Antibody substitutions at a charged surface of a VPS9 domain-containing protein

A surface that mixes acidic, basic and aromatic side chains poses a difficult chemical problem, because a binder must fit its shape while compensating each polar group it takes out of water. The target here, a VPS9 domain-containing protein from Bacillales, presents such a surface across its helices and loops. The binders are a ranked series of antibody Fv variants. All structures and binding changes are computed predictions, and none has been checked by experiment.

Target sequence, possibly one domain of the protein: MLVEEAKKRIEYLQEYIRMIENYTPTTMEEEAVYLYVQLESVTKVVQELNKKGYRIGNRKLTTVDVSNIIRAKPKDEMHELAKRMFTKNRKRGSRYW

Starting design: VH: QVQLQESGPGLVKPSETLSLTCTVSGFSIIRAFLHWVRQAPGKGLEWLGVIRSARNRDYNTPFTSRLTISVDTSKNQFSLKLSSVTAADTAVYYCARQRNRGLAHWGQGTLVTVSS VL: EIVLTQSPDFQSVTPKEKVTITCRASQSVGTDLHWYQQKPDQSPKLLIKHASILQSGIPSRFSGSGSGTDFTLTINSLEAEDAATYYCQQNYSEPYTFGQGTKLEIK

In silico complex, binder last:
């Protein structure tokens, strides 16, 4: 790898870290995508959201609810990142296992 | 430091294509949500569209047939093309970067006049 | 399309006074409502996002409130540099829209 390529990768990773550290979720949808980027597991995201007291009407969230939030048209950079990660993780799983 | 700078011709003839470029620095353009907003003289702000990736873009309804927003990651630039312009397209054109949900960083704006 | 209607269109105000600007949405936008300040011959500047979150570097005299359809921007002690046009903007639903603007002038 050339030094210039390595420097560009470092800049990319630094911006990635800043985006995550400076994100302050304020809605259920924002919290869901933020948690997914960190946990990369819809099941764990569902558990954390329900633990925090989020509900849809009178019921607890399910993995379908969280998947639908992530797959929706992205509303911000964190949502876009979560959706890209979700799509990549699903393709990787379906390809081999 | 985040910076955005619009550039392009200040005068465009009716029926031709308005073409503008926004050059950015201080952030990665690859994942950025990048918007075009315009303001006719003495009027309010009008959202034109957003690009999120090379294939993920949305335009305000009146512009869907005339507007193209594109990105060139190698040049840290994104652009606007608006075809078949009329005098109604005379405005200051702004590029802007979204952070979270708000348009946090704006270019200085460039006036484009549509006139014979 | 979600129409944002601001009130008033124009207000001439005395320094140190409290100013209230409203933005009414034609349908609910949740808290996806943002406020911008535009001084003459300048680009818009983000003041408040998500109805109430004050942006870094914006004086604490600015505040925002509301959800759904009714939103308020408040300037608690107006200063001369606050003379500008203020816009609300929603990004709840495409197309994203701005209010028509509220121009504040200093007496």

Numbering is sequential along each chain. Antibody residues are marked heavy-chain or light-chain, and all others belong to the target. Each trial is made from and compared with the working design, the best so far.

Trial 1 makes heavy-chain R101K. The arginine lies against Glu30, Lys75 and Asp76, forming salt bridges with both acids. The substitution is disfavored by the calculation. The variant cannot be placed reliably, but lysine may be less able than the broad guanidinium group to span two carboxylates.

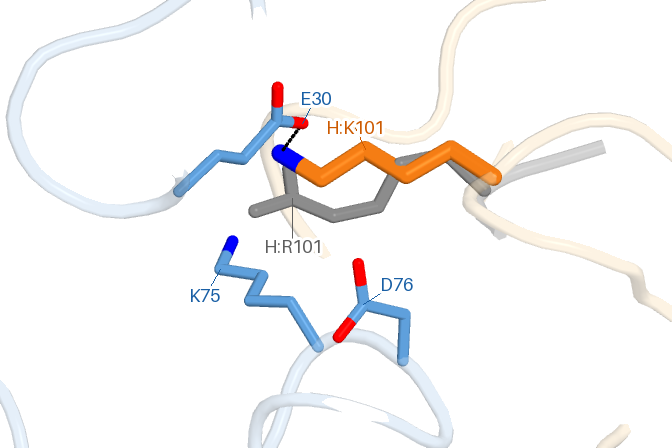
Heavy-chain R101K beside Glu30, Lys75 and Asp76, with the old side chain gray, the new one orange and target residues blue. These views use one predicted model apiece and draw its polar contacts as dashes; the text counts only contacts that most of the models share.

Trial 2 combines heavy-chain F33W+N100Q. The phenylalanine rests against Pro74, Lys75, Asp76, Glu77 and Glu80, and the asparagine against Tyr23. The modelled interaction gets stronger, and both substitutions enter the working design. Those contacts persist, while tryptophan adds a hydrogen bond to Glu80 and glutamine adds bonds to Glu30 and the Thr24 backbone. These probably outweigh hydrogen bonds lost elsewhere, although neither substitution can be credited alone.

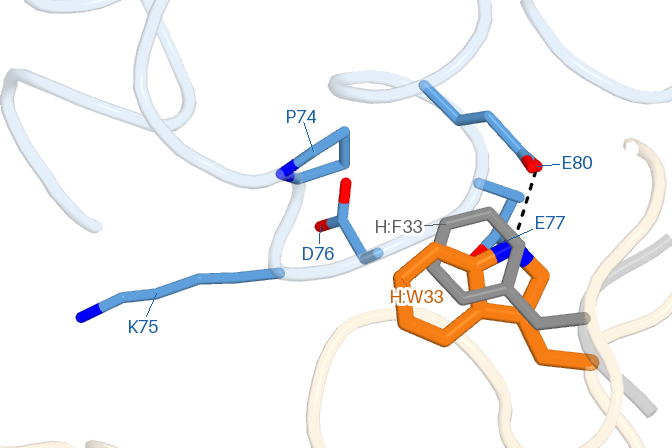
Heavy-chain F33W with Pro74 through Glu77 and Glu80.

Trial 3 introduces heavy-chain A54S+Q100H, replacing an alanine that grazes Glu80 and the glutamine that contacts Tyr23, Thr24 and Glu30. The pair is predicted to be tolerated, with no clear gain, and is not kept. Serine hydrogen-bonds to Glu80 while histidine loses the bond to Glu30, so the effects may cancel.

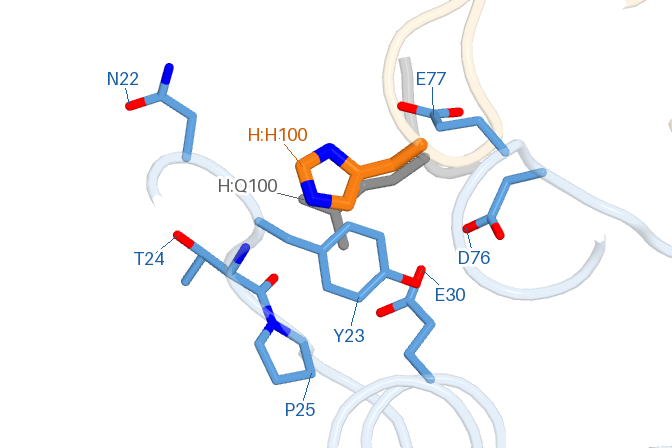
Heavy-chain Q100H near Tyr23, Thr24 and Glu30.

In trial 4, heavy-chain W33H replaces the indole that covers Pro74 through Glu77 and bonds to Glu80. The modelled interaction gets much weaker. No dependable pose emerges, though the smaller, more polar ring plausibly covers too little of this surface.

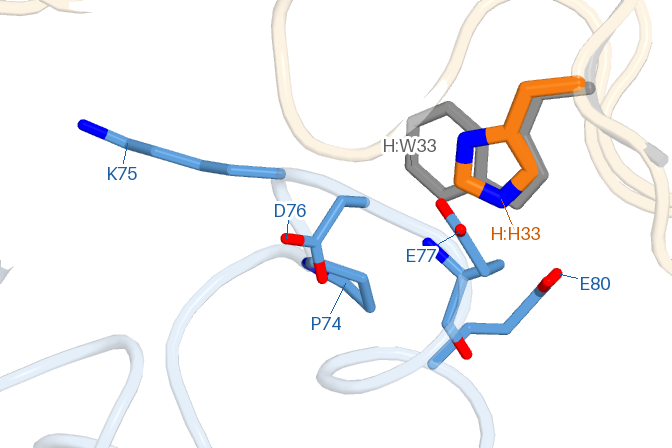
Heavy-chain W33H laid onto the earlier design's pose, with Pro74 through Glu77 and Glu80.

Trial 5 is heavy-chain S53K + light-chain E94F. The serine hydrogen-bonds to Glu80, and the glutamate forms a salt bridge with Lys73. The calculation disfavors the pair. Both new residues touch the same partners without those bonds, and the lysine sits near the positive Arg84. Lost polar pairing and charge repulsion may both contribute.

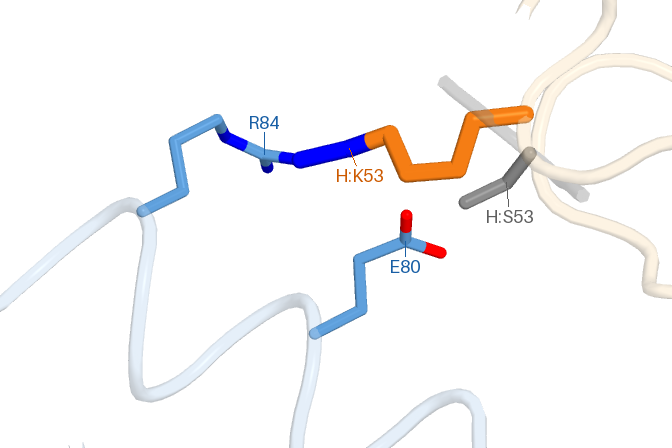
Heavy-chain S53K with Glu80 and Arg84.

Trial 6 makes heavy-chain R31F, where arginine leans on Tyr12 and lies close to Arg84. This is predicted to be advantageous and is carried forward. The phenyl ring nestles among Tyr12, Glu15, Tyr16 and Met19. It likely helps by burying a largely nonpolar helical patch while removing a repulsion between like charges.

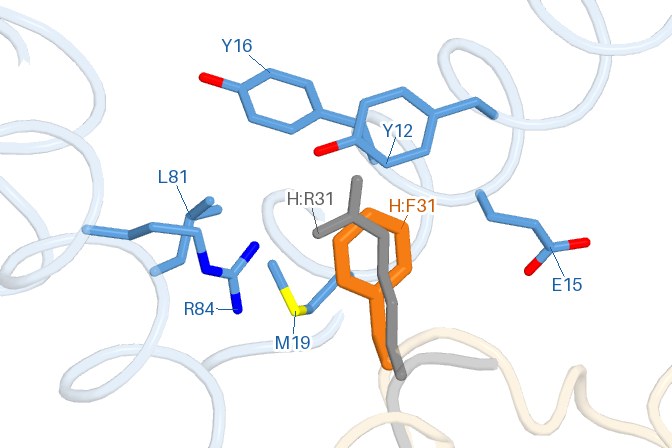
Heavy-chain R31F with Tyr12, Glu15, Tyr16, Met19 and Arg84.

Trial 7, heavy-chain F31N, exchanges the ring on that patch for a small amide. The modelled interaction gets weaker. Asparagine only brushes Glu15 and Glu77. Since it too is uncharged, the result suggests that the ring's packing matters beyond the removal of a positive charge.

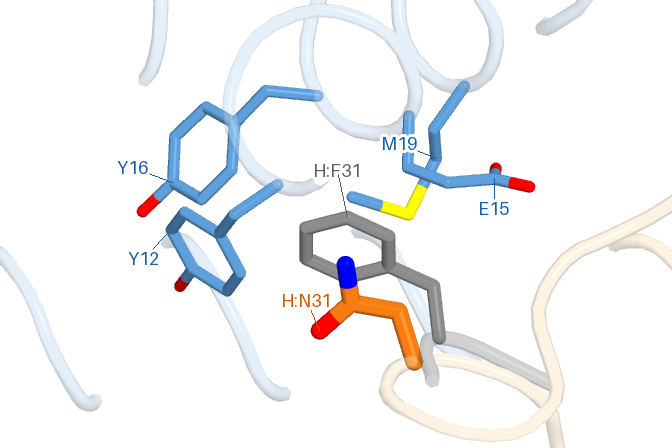
Heavy-chain F31N with Tyr12, Glu15, Tyr16 and Met19.

Trial 8 combines heavy-chain D58A + light-chain D32T. The first aspartate has marginal contact with Lys73, and the second forms a salt bridge with Lys75. The combination is predicted to be damaging. Neither replacement holds a steady contact, and heavy-chain Arg101 loses its bridge to Asp76. Removing negative charge beside the two target lysines is a likely cause.

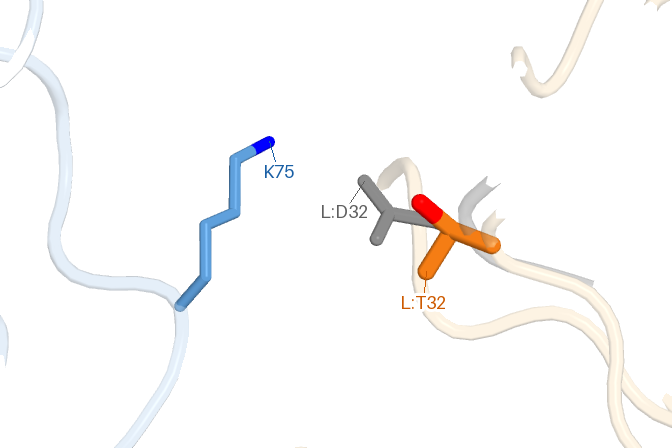
Light-chain D32T with Lys75.

Trial 9 tests heavy-chain W33H + light-chain I53R. The tryptophan spans Pro74 through Glu77 and reaches Glu80, while the isoleucine touches Thr26. This variant is disfavored by the calculation. Histidine keeps a hydrogen bond to Glu80 but leaves Pro74 and Lys75. Arginine bonds to Thr26 and the Thr24 backbone and pairs with Glu30, apparently without making up for the missing indole.

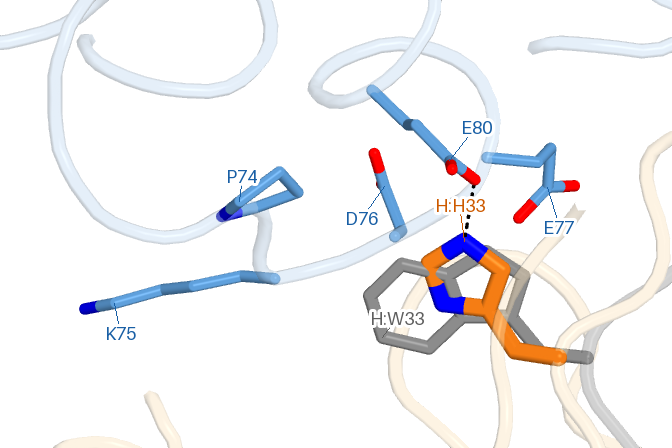
Heavy-chain W33H with Pro74 through Glu77 and Glu80.

Trial 10 makes light-chain N91D at an asparagine with no lasting target contact. The modelled interaction is essentially unchanged, so the working design stands. The aspartate just reaches Lys75, a complementary charge, but forms no salt bridge.

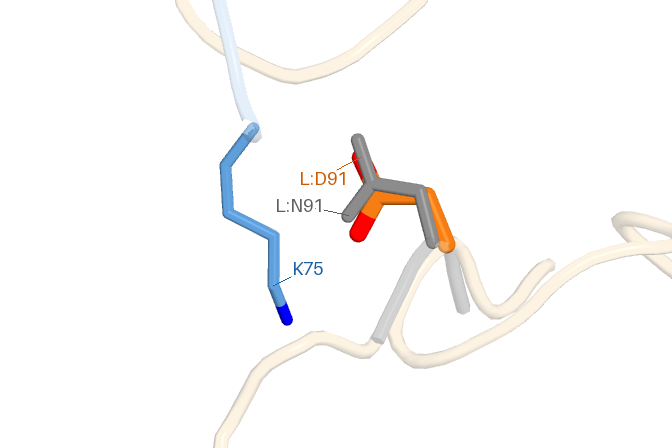
Light-chain N91D with Lys75.

In trial 11, light-chain H50E+Y92F replaces a histidine that touches Thr27 and hydrogen-bonds to Glu30, and a tyrosine that skims Lys75. The calculation neither favors nor disfavors the pair, which is set aside. The glutamate faces the like charge of Glu30, while phenylalanine remains peripheral. New contact between heavy-chain Arg101 and Glu30 may offset the expected penalty.

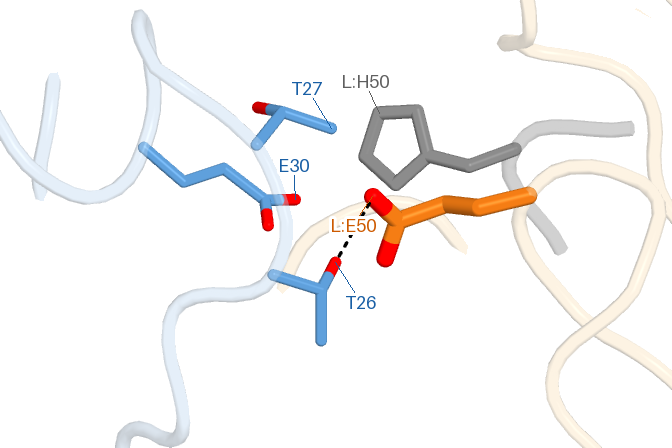
Light-chain H50E with Thr26, Thr27 and Glu30.

Trial 12 is heavy-chain Q100H + light-chain I53T. The glutamine meets Tyr23 and has hydrogen bonds with Thr24, Glu30 and Glu77, and the isoleucine rests on Thr26. The modelled interaction gets weaker. Histidine retains most of these contacts but loses the backbone bond to Glu77, and threonine scarcely reaches Thr26. Because the same histidine is tolerated in trial 3, reduced packing at Thr26 may contribute, but neither substitution is isolated.

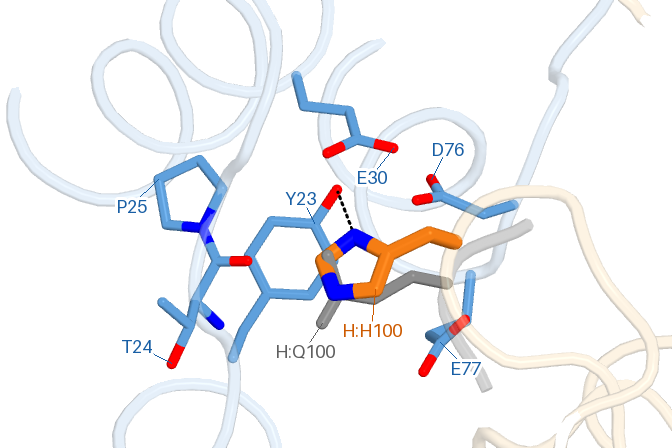
Heavy-chain Q100H with Tyr23, Thr24, Glu30 and Glu77.

Trial 13 introduces heavy-chain R99S+Q100N. The arginine contacts Asn22 and bonds to its backbone, while the glutamine engages Tyr23, Thr24, Glu30 and Glu77. The pair is predicted to be tolerated without benefit and is not retained. Serine makes no steady contact, and asparagine keeps the bonds to Thr24 and Glu30. The Asn22 contact appears dispensable in this combination.

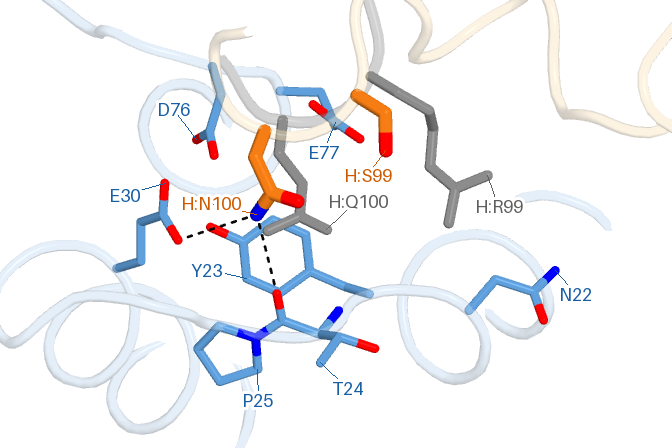
Heavy-chain R99S+Q100N with Asn22, Tyr23, Thr24 and Glu30.

Trial 14 makes light-chain I53L+Y92W, at the isoleucine against Thr26 and the tyrosine at the edge of Lys75. The calculation shows no clear preference, and the working design stays. Leucine preserves the Thr26 contact. The tryptophan bonds to Lys75 through its own backbone, so its larger ring seems to add little.

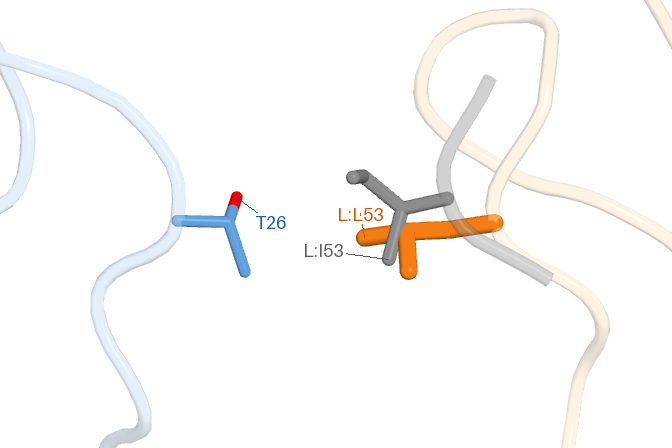
Light-chain I53L with Thr26.

Trial 15 combines heavy-chain I30V + light-chain Y92F. The isoleucine touches Tyr12 and Glu15, and the tyrosine lightly contacts Lys75. The modelled interaction stays about the same, and neither is adopted. Valine retains only Tyr12, and phenylalanine still grazes Lys75, suggesting that the lost methyl and hydroxyl groups matter little.

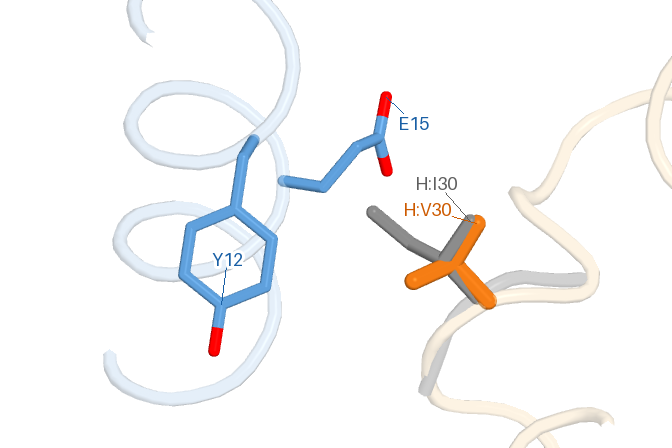
Heavy-chain I30V with Tyr12 and Glu15.

Trial 16 tests heavy-chain Q100N + light-chain N91D. The glutamine contacts Tyr23, Thr24, Glu30 and Glu77, whereas the light-chain asparagine has no steady partner on the target. The pair is favored by the calculation and joins the working design. Heavy-chain Asn100 keeps Tyr23, Glu30 and Glu77 and trades the Thr24 hydrogen bond for one to Asp76. Light-chain Asp91 makes no stable contact, though its charge may suit the nearby target lysines. Each substitution appears in an earlier neutral trial, so the gain may depend on their combination; the contacts do not fully explain it.

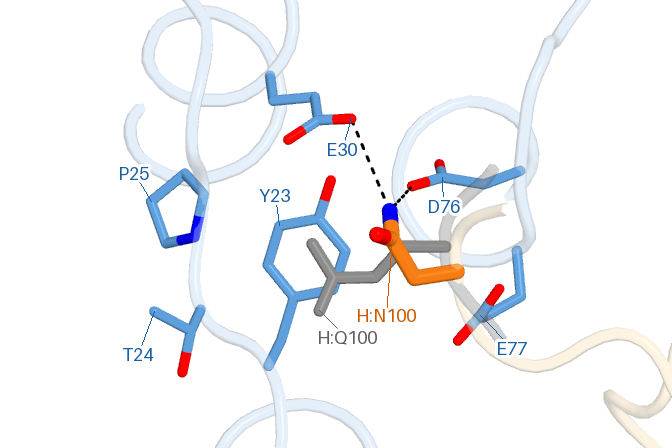
Heavy-chain Q100N with Tyr23, Thr24, Glu30, Asp76 and Glu77.

Trial 17 makes heavy-chain N100R+R101W. The asparagine touches Tyr23 and bonds to Glu30, Asp76 and Glu77, and the arginine lies along Lys75. The change is predicted to be severely damaging. The new arginine forms a salt bridge with Glu30 but loses Tyr23 and Glu77, and tryptophan finds no steady partner. Heavy-chain Gln98 also loses its bond to the Lys75 backbone, suggesting that the bulkier pair disturbs the fit of this antibody loop.

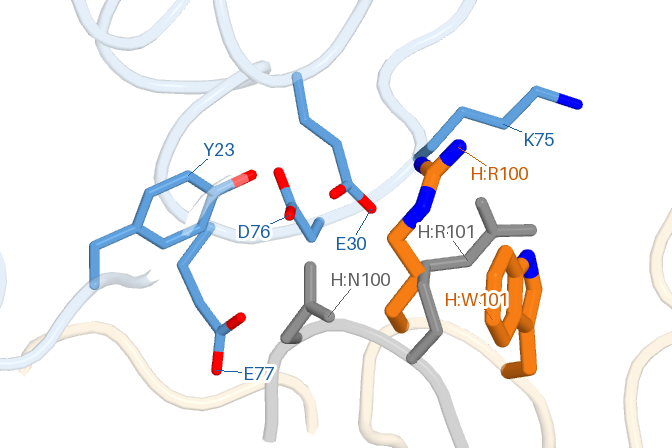
Heavy-chain N100R+R101W with Tyr23, Glu30, Lys75, Asp76 and Glu77.

The best design overall comes from trial 16, and its modelled interaction is much stronger than that of the start. It carries heavy-chain R31F+F33W and light-chain N91D, with heavy-chain position 100 back at its original asparagine. Confidence in its predicted interface is moderate.

Final design: VH: QVQLQESGPGLVKPSETLSLTCTVSGFSIIFAWLHWVRQAPGKGLEWLGVIRSARNRDYNTPFTSRLTISVDTSKNQFSLKLSSVTAADTAVYYCARQRNRGLAHWGQGTLVTVSS VL: EIVLTQSPDFQSVTPKEKVTITCRASQSVGTDLHWYQQKPDQSPKLLIKHASILQSGIPSRFSGSGSGTDFTLTINSLEAEDAATYYCQQDYSEPYTFGQGTKLEIK

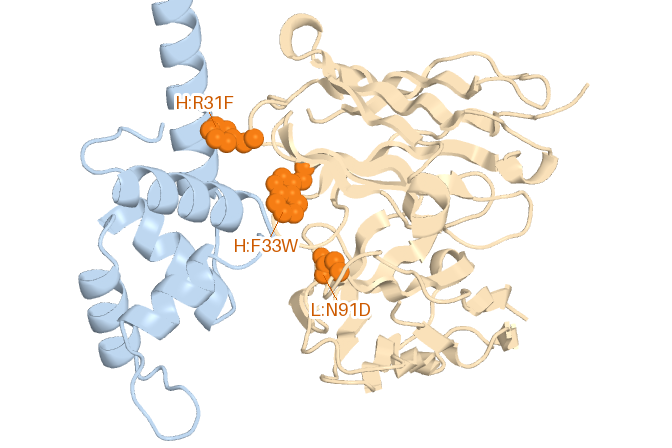
The final complex, with the target pale blue, the binder pale orange and side chains that differ from the start as orange spheres.

The predictions favor two aromatic anchors: phenylalanine at heavy-chain 31 against Tyr12, Tyr16 and Met19, and tryptophan at heavy-chain 33, covering Pro74 through Glu77 and donating a hydrogen bond to Glu80. Around them, they favor a compact amide at heavy-chain 100 together with aspartate at light-chain 91, and arginine over lysine at heavy-chain 101. Paired substitutions suggest, less firmly, keeping acids at light-chain 32 and 94 opposite Lys75 and Lys73, a small hydrogen-bonding residue at heavy-chain 53, and an aliphatic side chain at light-chain 53. Heavy-chain 30 and light-chain 92 appear to accept conservative changes. The calculations argue against shrinking either anchor to a small polar residue, removing acids that face the target lysines, and crowding heavy-chain 100 and 101 with bulkier side chains together.